# Replacing side chains in a minibinder for Ribonuclease J

The target, Ribonuclease J from Actinomycetes: MGEESLQARRFLADEGFVAFTVVVEPSARTIVRPVHLSTRGFSDDPAAFDAVLGLVEANLKQALADDDVDPHRLSQVIRRTVGKWVSDTYRRRPMIIPTVLEV

The starting minibinder: NNGGEPTAEEKLLQKIVVATLITVGKELLKAGYSLDDIEDALKVVIESYPLSKKFKKKLKKAIKKAVKKGDKEFIKTLRKELKKVLKES

Folding the sequences together gives this model.
């Protein structure tokens, strides 16, 4: 209630972010490069996000198989998958920033 | 390798990081973060990529130019300067 926008100074170092980038080939319905991950606020263990990489790839492959080749829809797959995983694993809600490139 | 020119895979990776930087910068600005916080975040993204020190330095210079232009011109300048780095590579 009293959390006004005046108190909404956001510090990215506190909230963190997870940037996911994937390259897809829509005509082949494939992921053509490994998902690239960049994080802040989680970077102390380079292997910490290995599990979510696998989940993202699996969910993207499923979406491509279901003919969901639209970059916006694929971006939403990434956002939902990573957001749920981070929430379940760390009880945190960082910015999830997907980038989908088509070749 | 064409006489020290980036390989096709390096050129693709350069395009990937530039697209990522533009997307991250845009989303963080829309979310209300300061340009200083955004610049720090973009540097983190750059360092996560296996690119040459020279290319990374050019990316960081492009980001600094965009930050100096202020919030209203940030995204426009960021796109312009990052695309210039790709052309020079």
């Amino acid at each position: 209630m009293g959390e006004e926008s005046l108190q909404a100074r956001r510090f990215l170092a506190d909230e963190g972010f997870v940037a996911f980038t994937v390259v897809v080939e829509p005509s082949a319905r494939t992921i053509v490069r490994p998902v690239h991950l960049s994080t802040r606020g989680f970077s102390d263990d380079p292997a910490a996000f290995d599990a979510v990489l696998g989940l993202v790839e699996a969910n993207l492959k499923q979406a491509l198989a279901d003919d969901d080749v639209d970059p916006h829809r694929l971006s939403q797959v990434i956002r939902r998958t990573v957001g749920k995983w981070v929430s379940d694993t760390y009880r945190r809600r960082p910015m999830i920033i997907p980038t989908v490139l088509e070749v | 390798n064409n006489g020290g020119e980036p390989t096709a895979e390096e050129k693709l990776l350069q395009k990937i990081v530039v697209a990522t930087l533009i997307t991250v910068g845009k989303e963080l600005l829309k979310a209300g973060y300061s340009l200083d916080d955004i610049e720090d975040a973009l540097k983190v993204v750059i360092e996560s990529y296996p690119l040459s020190k020279k290319f990374k330095k050019k990316l960081k210079k492009a980001i600094k130019k965009a930050v100096k232009k202020g919030d209203k011109e940030f995204i426009k300048t960021l796109r312009k300067e990052l695309k210039k780095v790709l052309k020079e590579s």

Every structure and binding effect described here was computed, not measured.

## T20Q/D37I

In the binder's first helix, T20 made a hydrogen bond to target T21. D37, in its second helix, only grazed target R10, F11, L12 and R40. With both replaced, computed binding went down, and the starting design remained the parent.

Q20 bonded to the backbone of target A19 instead, while I37 rested against target R9 and L12. A short threonine may suit the spacing to target T21 better than a long glutamine, though either replacement could have caused the drop.

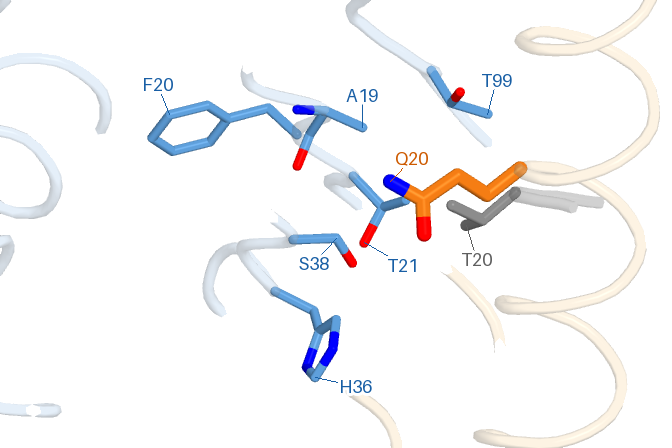
T20Q, with the old side chain in gray, the new one in orange and target residues including A19, T21 and T99 in blue. The close-ups each come from a single predicted structure, whose polar contacts are dashed; the description keeps to bonds found in a majority of the models.

## A41V

Binder A41, in the second helix, lay against target F17. The valine mutant was expected to be a weaker binder and was set aside.

V41 reached target L12 as well as F17, but binder L28 lost touch with target L12, and binder A31 lost its contacts with target R10 and M95. The branched side chain probably needed more room than this spot offered, displacing the end of the first helix.

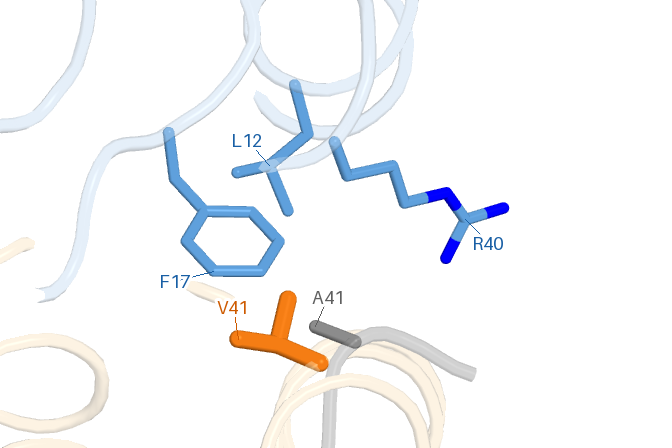
A41V beside target L12, F17 and R40.

## L12V

The binder's own L12, early in the first helix, leaned on target R33. Shortening it to valine sent computed binding up, and this mutant became the parent.

V12 still met the same arginine, so the contacts did not explain the gain.

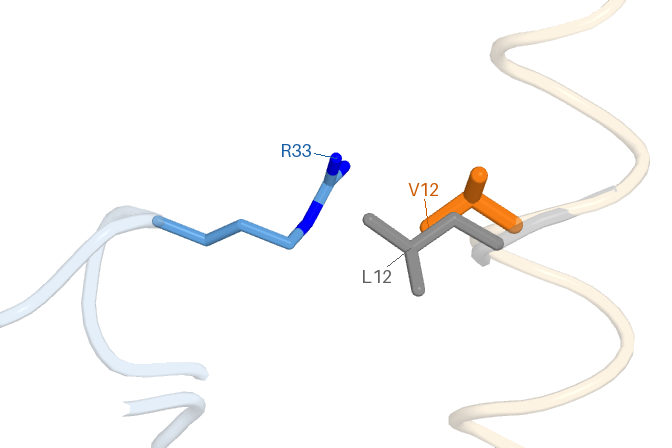
Binder replacement L12V next to target R33.

## V44A

V44 was another residue of the binder's second helix in contact with target F17. Computed binding went down with alanine there, so the parent kept its valine.

A44 no longer reached the ring and only brushed target T39 and R40, while binder I16 lost contact with target R33. In this parent, the valine's methyl groups seem to have given the phenylalanine useful nonpolar cover.

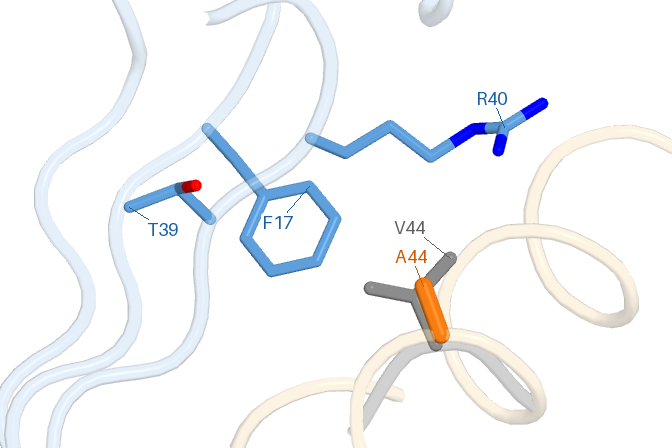
V44A with target F17, T39 and R40.

## T23N/A41G

Binder T23, in the first helix, sat against target T99, and binder A41 against target F17. The double mutant was expected to be a stronger binder, and both replacements were carried forward.

N23 formed hydrogen bonds to target T99 and the backbone of target P98. G41 made only faint contact, binder V44 came away from target F17, and binder Y33 gained a hydrogen bond to target R10. An asparagine amide can both donate and accept hydrogen bonds, which plausibly suited this stretch of strand. Glycine may also have eased crowding where valine had fared poorly, but neither replacement was tried alone.

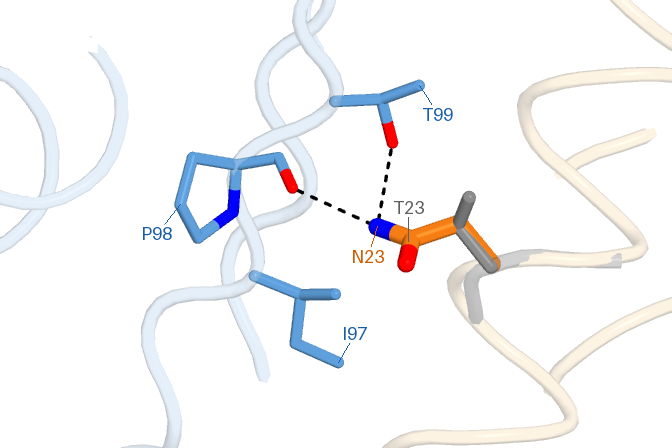
T23N alongside target I97, P98 and T99.

## Y33L/D40L

Y33, in the loop between the binder's first two helices, hydrogen-bonded to target R10 and E15 and lay across target F11 and L12. Binder D40 hardly reached target R40. Swapping both for leucine left computed binding about level, and the parent stayed as it was.

L33 touched target A8 and F11, and L40 found target L12. The tyrosine's hydrogen bonds disappeared, as did those from binder A31 and D37. New nonpolar contact may have offset the losses.

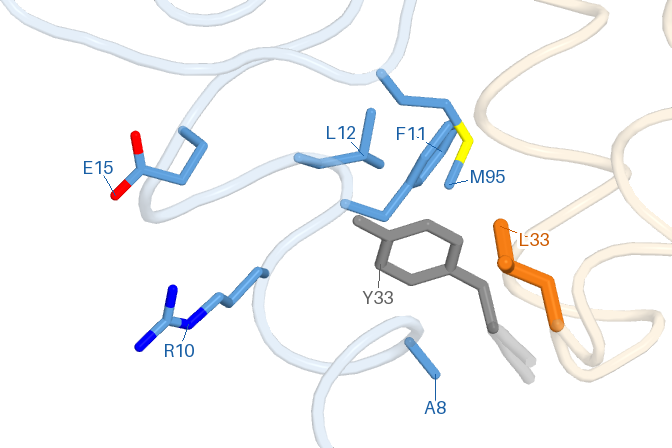
Y33L among target A8, R10, F11, L12 and E15.

## E27S

In the first helix, binder E27 rested on target I97. The serine mutant was expected to bind about as well as the parent and was not kept.

S27 still touched the isoleucine, which suggests that this contact needed neither the charge nor the length of glutamate.

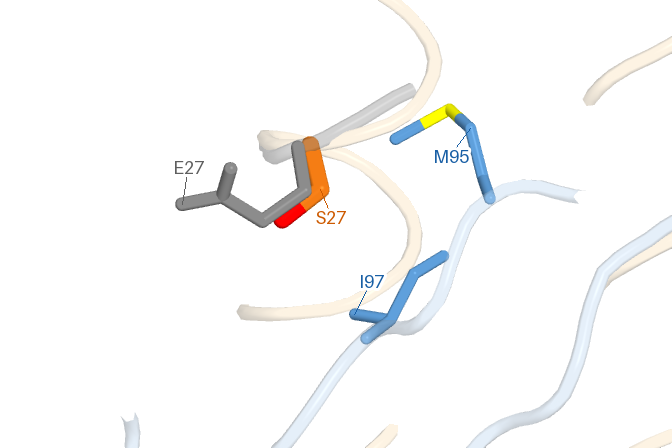
E27S near target M95 and I97.

## A19D

Binder A19, also in the first helix, met target L101. Computed binding hardly moved with aspartate in its place, and the parent was retained.

D19 preserved that contact. Elsewhere, binder E27 gained a salt bridge to target R79 and binder V44 returned to target F17, while binder V12 and V45 lost contact with target R33 and S38, respectively. These shifts may have canceled out, and the position was perhaps exposed enough to tolerate a charge.

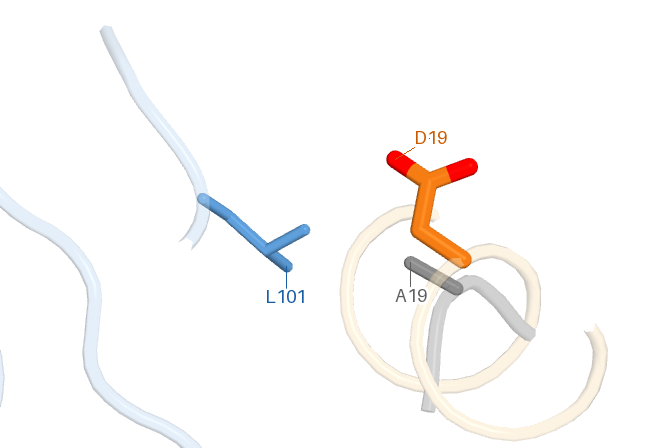
Binder replacement A19D beside target L101.

## L28M/V45T

Late in the first helix, binder L28 nestled among target L12, M95 and I97. Binder V45, in the second, touched target F17 and S38. Computed binding went down sharply for this mutant, and it was discarded.

M28 only skimmed target M95 and I97, and T45 kept target S38 but lost F17. Binder A31 and Y33 also lost their hydrogen bonds to target R10. Methionine is more flexible than leucine, and threonine puts a hydroxyl where valine has a methyl, so either could have loosened the nonpolar center of the interface.

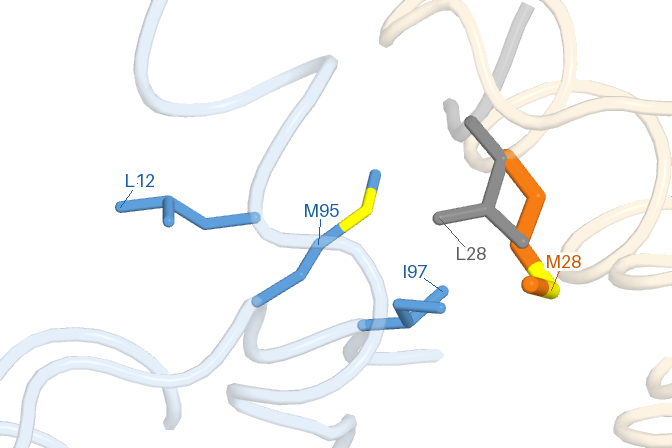
L28M with target L12, M95 and I97.

## V12A/Y33F

Binder V12 touched target R33, while binder Y33 combined ring contacts with hydrogen bonds to target R10 and E15. Replacing both made no clear difference to computed binding, so neither change was adopted.

A12 scarcely reached the arginine. F33 gave up the hydrogen bonds but lay against target R10, F11, L12, E15 and M95. The tyrosine's hydroxyl thus appeared dispensable, in keeping with the earlier leucine mutant, and nonpolar bulk may matter more here.

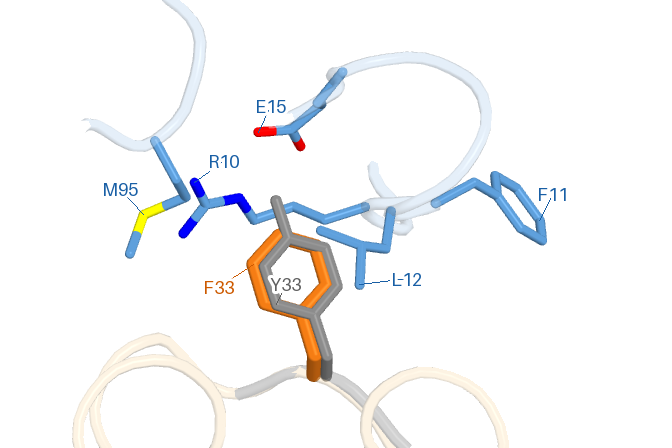
Y33F surrounded by target R10, F11, L12, E15 and M95.

## V24Y

Binder V24 faced target I97 from the first helix. With tyrosine there, the design was expected to be a much weaker binder, and valine stayed.

Y24 still touched the isoleucine. In the binder's second helix, however, V44 gained target F17, V45 lost target S38, and S48 lost its backbone hydrogen bond to target H36. The large ring probably could not fit without disturbing how the two helices sat on the target.

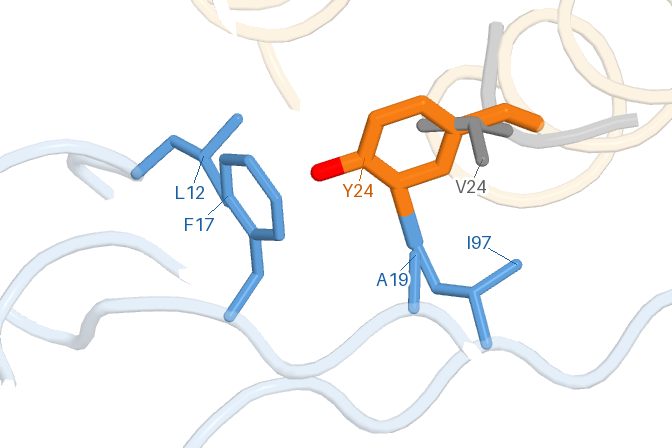
V24Y amid target L12, F17, A19 and I97.

## T20L/N23H/D37A/V45I

Binder T20 hydrogen-bonded to target T21, and binder N23 to target P98 and T99. In this parent, D37 formed a salt bridge with target R9 and bonded to the backbone of target L12, while binder V45 touched target F17 and S38. Together, the four replacements drove computed binding far down, and none was kept.

L20 touched target T21 and T99 without a hydrogen bond. H23 retained the bond to target P98 but not to T99, A37 lost the aspartate's interactions, and I45 kept the valine's partners. Stripping out so much polar pairing was a likely cause, though no single replacement could be blamed.

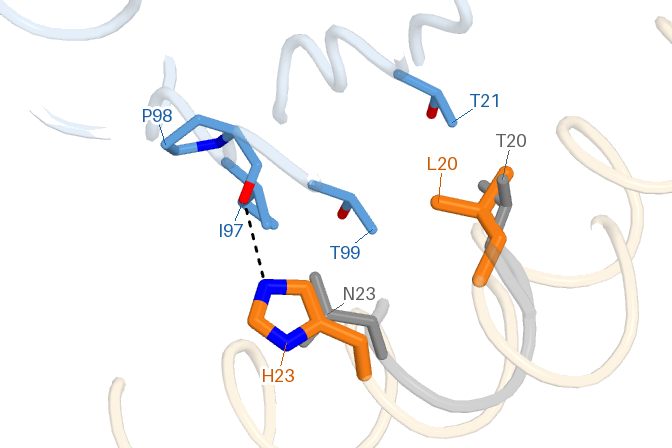
N23H and T20L facing target T21, I97, P98 and T99.

## V17A/D37E/V44A/S89N

Binder V17, in the first helix, and S89, at the chain's end, had no lasting contact with the target. Binder D37 engaged target R9 and L12, and binder V44 now lay against target R40. Computed binding went up, making this mutant the new parent.

E37 lost the salt bridge but kept the bond to the backbone of target L12 and touched target F11 and L12. A44 made little contact, and A17 and N89 none that lasted. Binder V24 and L28 both gained target F17, and binder I16 gained target H36.

The smaller alanines may have let the helices settle differently, although the credit could not be divided. V44A alone had lowered computed binding when the valine covered target F17. That contact was already gone in this parent, so the replacement may have cost less.

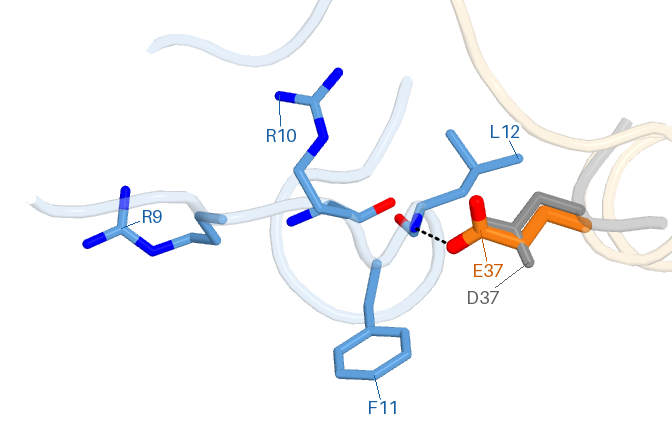
D37E next to target R9, R10, F11 and L12.

## L13N/Y49F

Binder L13, in the first helix, only brushed target H36, while binder Y49, just past the second helix, rested against it. Computed binding was essentially unchanged in the double mutant, which was not carried forward.

N13 had no consistent partner, and F49 stayed on the histidine, suggesting that a ring sufficed for that contact. Binder E9 gained a salt bridge to target R33, perhaps balanced by losses such as the contact between binder I16 and target H36.

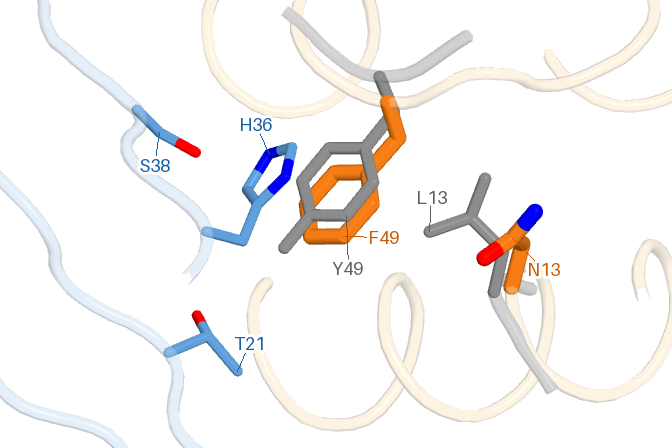
Y49F and L13N with target T21, H36 and S38.

## L13N/K58Q

Here the replacement of binder L13, at the fringe of target H36, was paired with one at K58, a third-helix residue with no regular target contact. The mutant was expected to bind much like the parent, which stayed in place.

This time N13 hydrogen-bonded to target R33, and binder E9 again paired with that arginine. Q58 remained out of contact. Binder L28 and E37 lost, respectively, their contact and hydrogen bond with target L12, possibly canceling the gains.

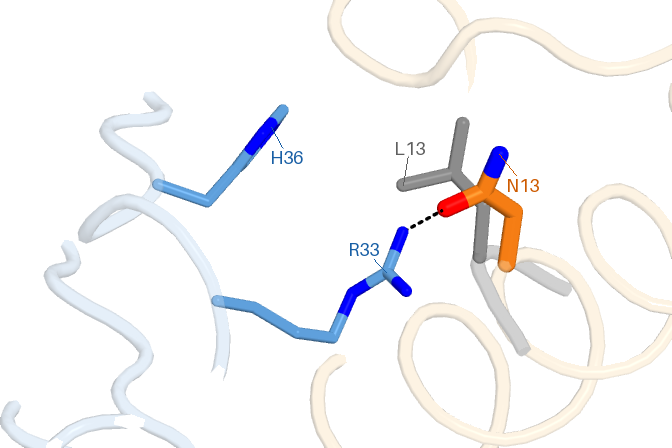
L13N near target R33 and H36.

## Y49F/K58Q

Binder Y49 lay against target H36, and binder K58 had no stable partner on the target. With both replaced, computed binding went down steeply, and the parent was kept.

F49 still met the histidine, and Q58 stayed clear of the target. Binder I16 moved from target H36 to T21, binder S48 gained a hydrogen bond to target H36, and binder L28 and E37 again lost interactions with target L12. The contacts did not explain so large a drop, since the same losses had been tolerated in L13N/K58Q. Each replacement had looked harmless beside L13N, so their effects apparently depended on the combination.

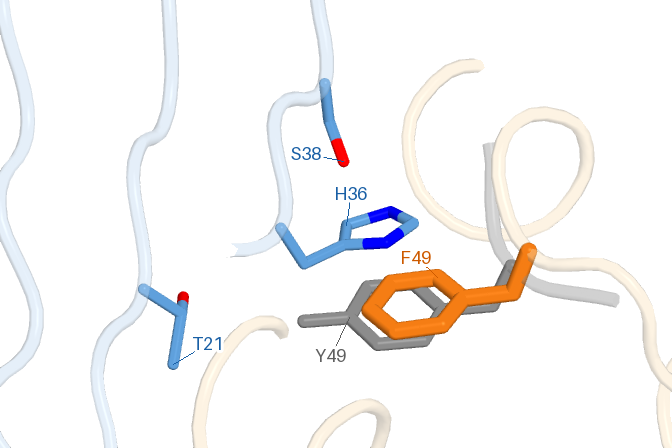
Y49F beside target T21, H36 and S38.

## The final design

The best design overall was L12V/V17A/T23N/D37E/A41G/V44A/S89N: NNGGEPTAEEKVLQKIAVATLINVGKELLKAGYSLDEIEDGLKAVIESYPLSKKFKKKLKKAIKKAVKKGDKEFIKTLRKELKKVLKEN

It was expected to be a much stronger binder than the starting design, and its interface was predicted with confidence.

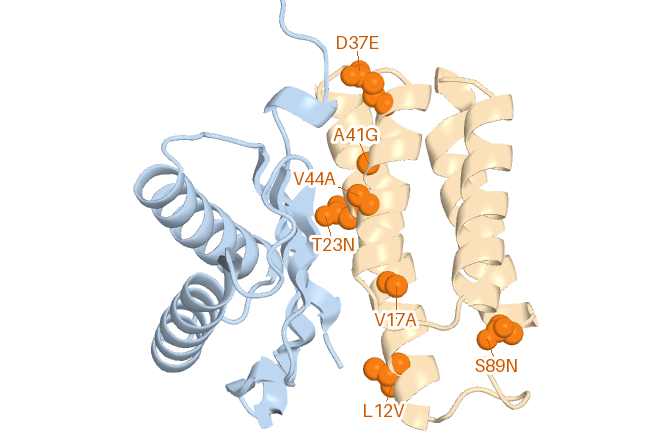
The final complex, with the target in pale blue, the binder in pale orange and side chains that differ from the start as orange spheres.

## What this target wants from a binder

The predictions favored compact nonpolar side chains over the patch formed by target L12, F17, M95 and I97. Binder V24, L28 and V45 carried this part of the interface. Nearby, they favored a very small residue at binder position 41, and alanine at 44 only in combination with other replacements.

Around that patch, the favored designs placed polar groups at hydrogen-bonding distance: binder T20 to target T21, binder N23 to target T99 and the P98 backbone, binder E37 to the target L12 backbone, and binder S48 to target S38. Binder I16 and Y49 covered target H36. Binder positions 19 and 27 were more forgiving, and 33 accepted other large nonpolar residues in double mutants.

The predictions argued against a big ring at binder position 24 or a branched side chain at 41. They also disfavored combinations that removed the hydrogen bond to target T21, thinned the nonpolar contact at binder positions 28 and 45, or paired Y49F with K58Q.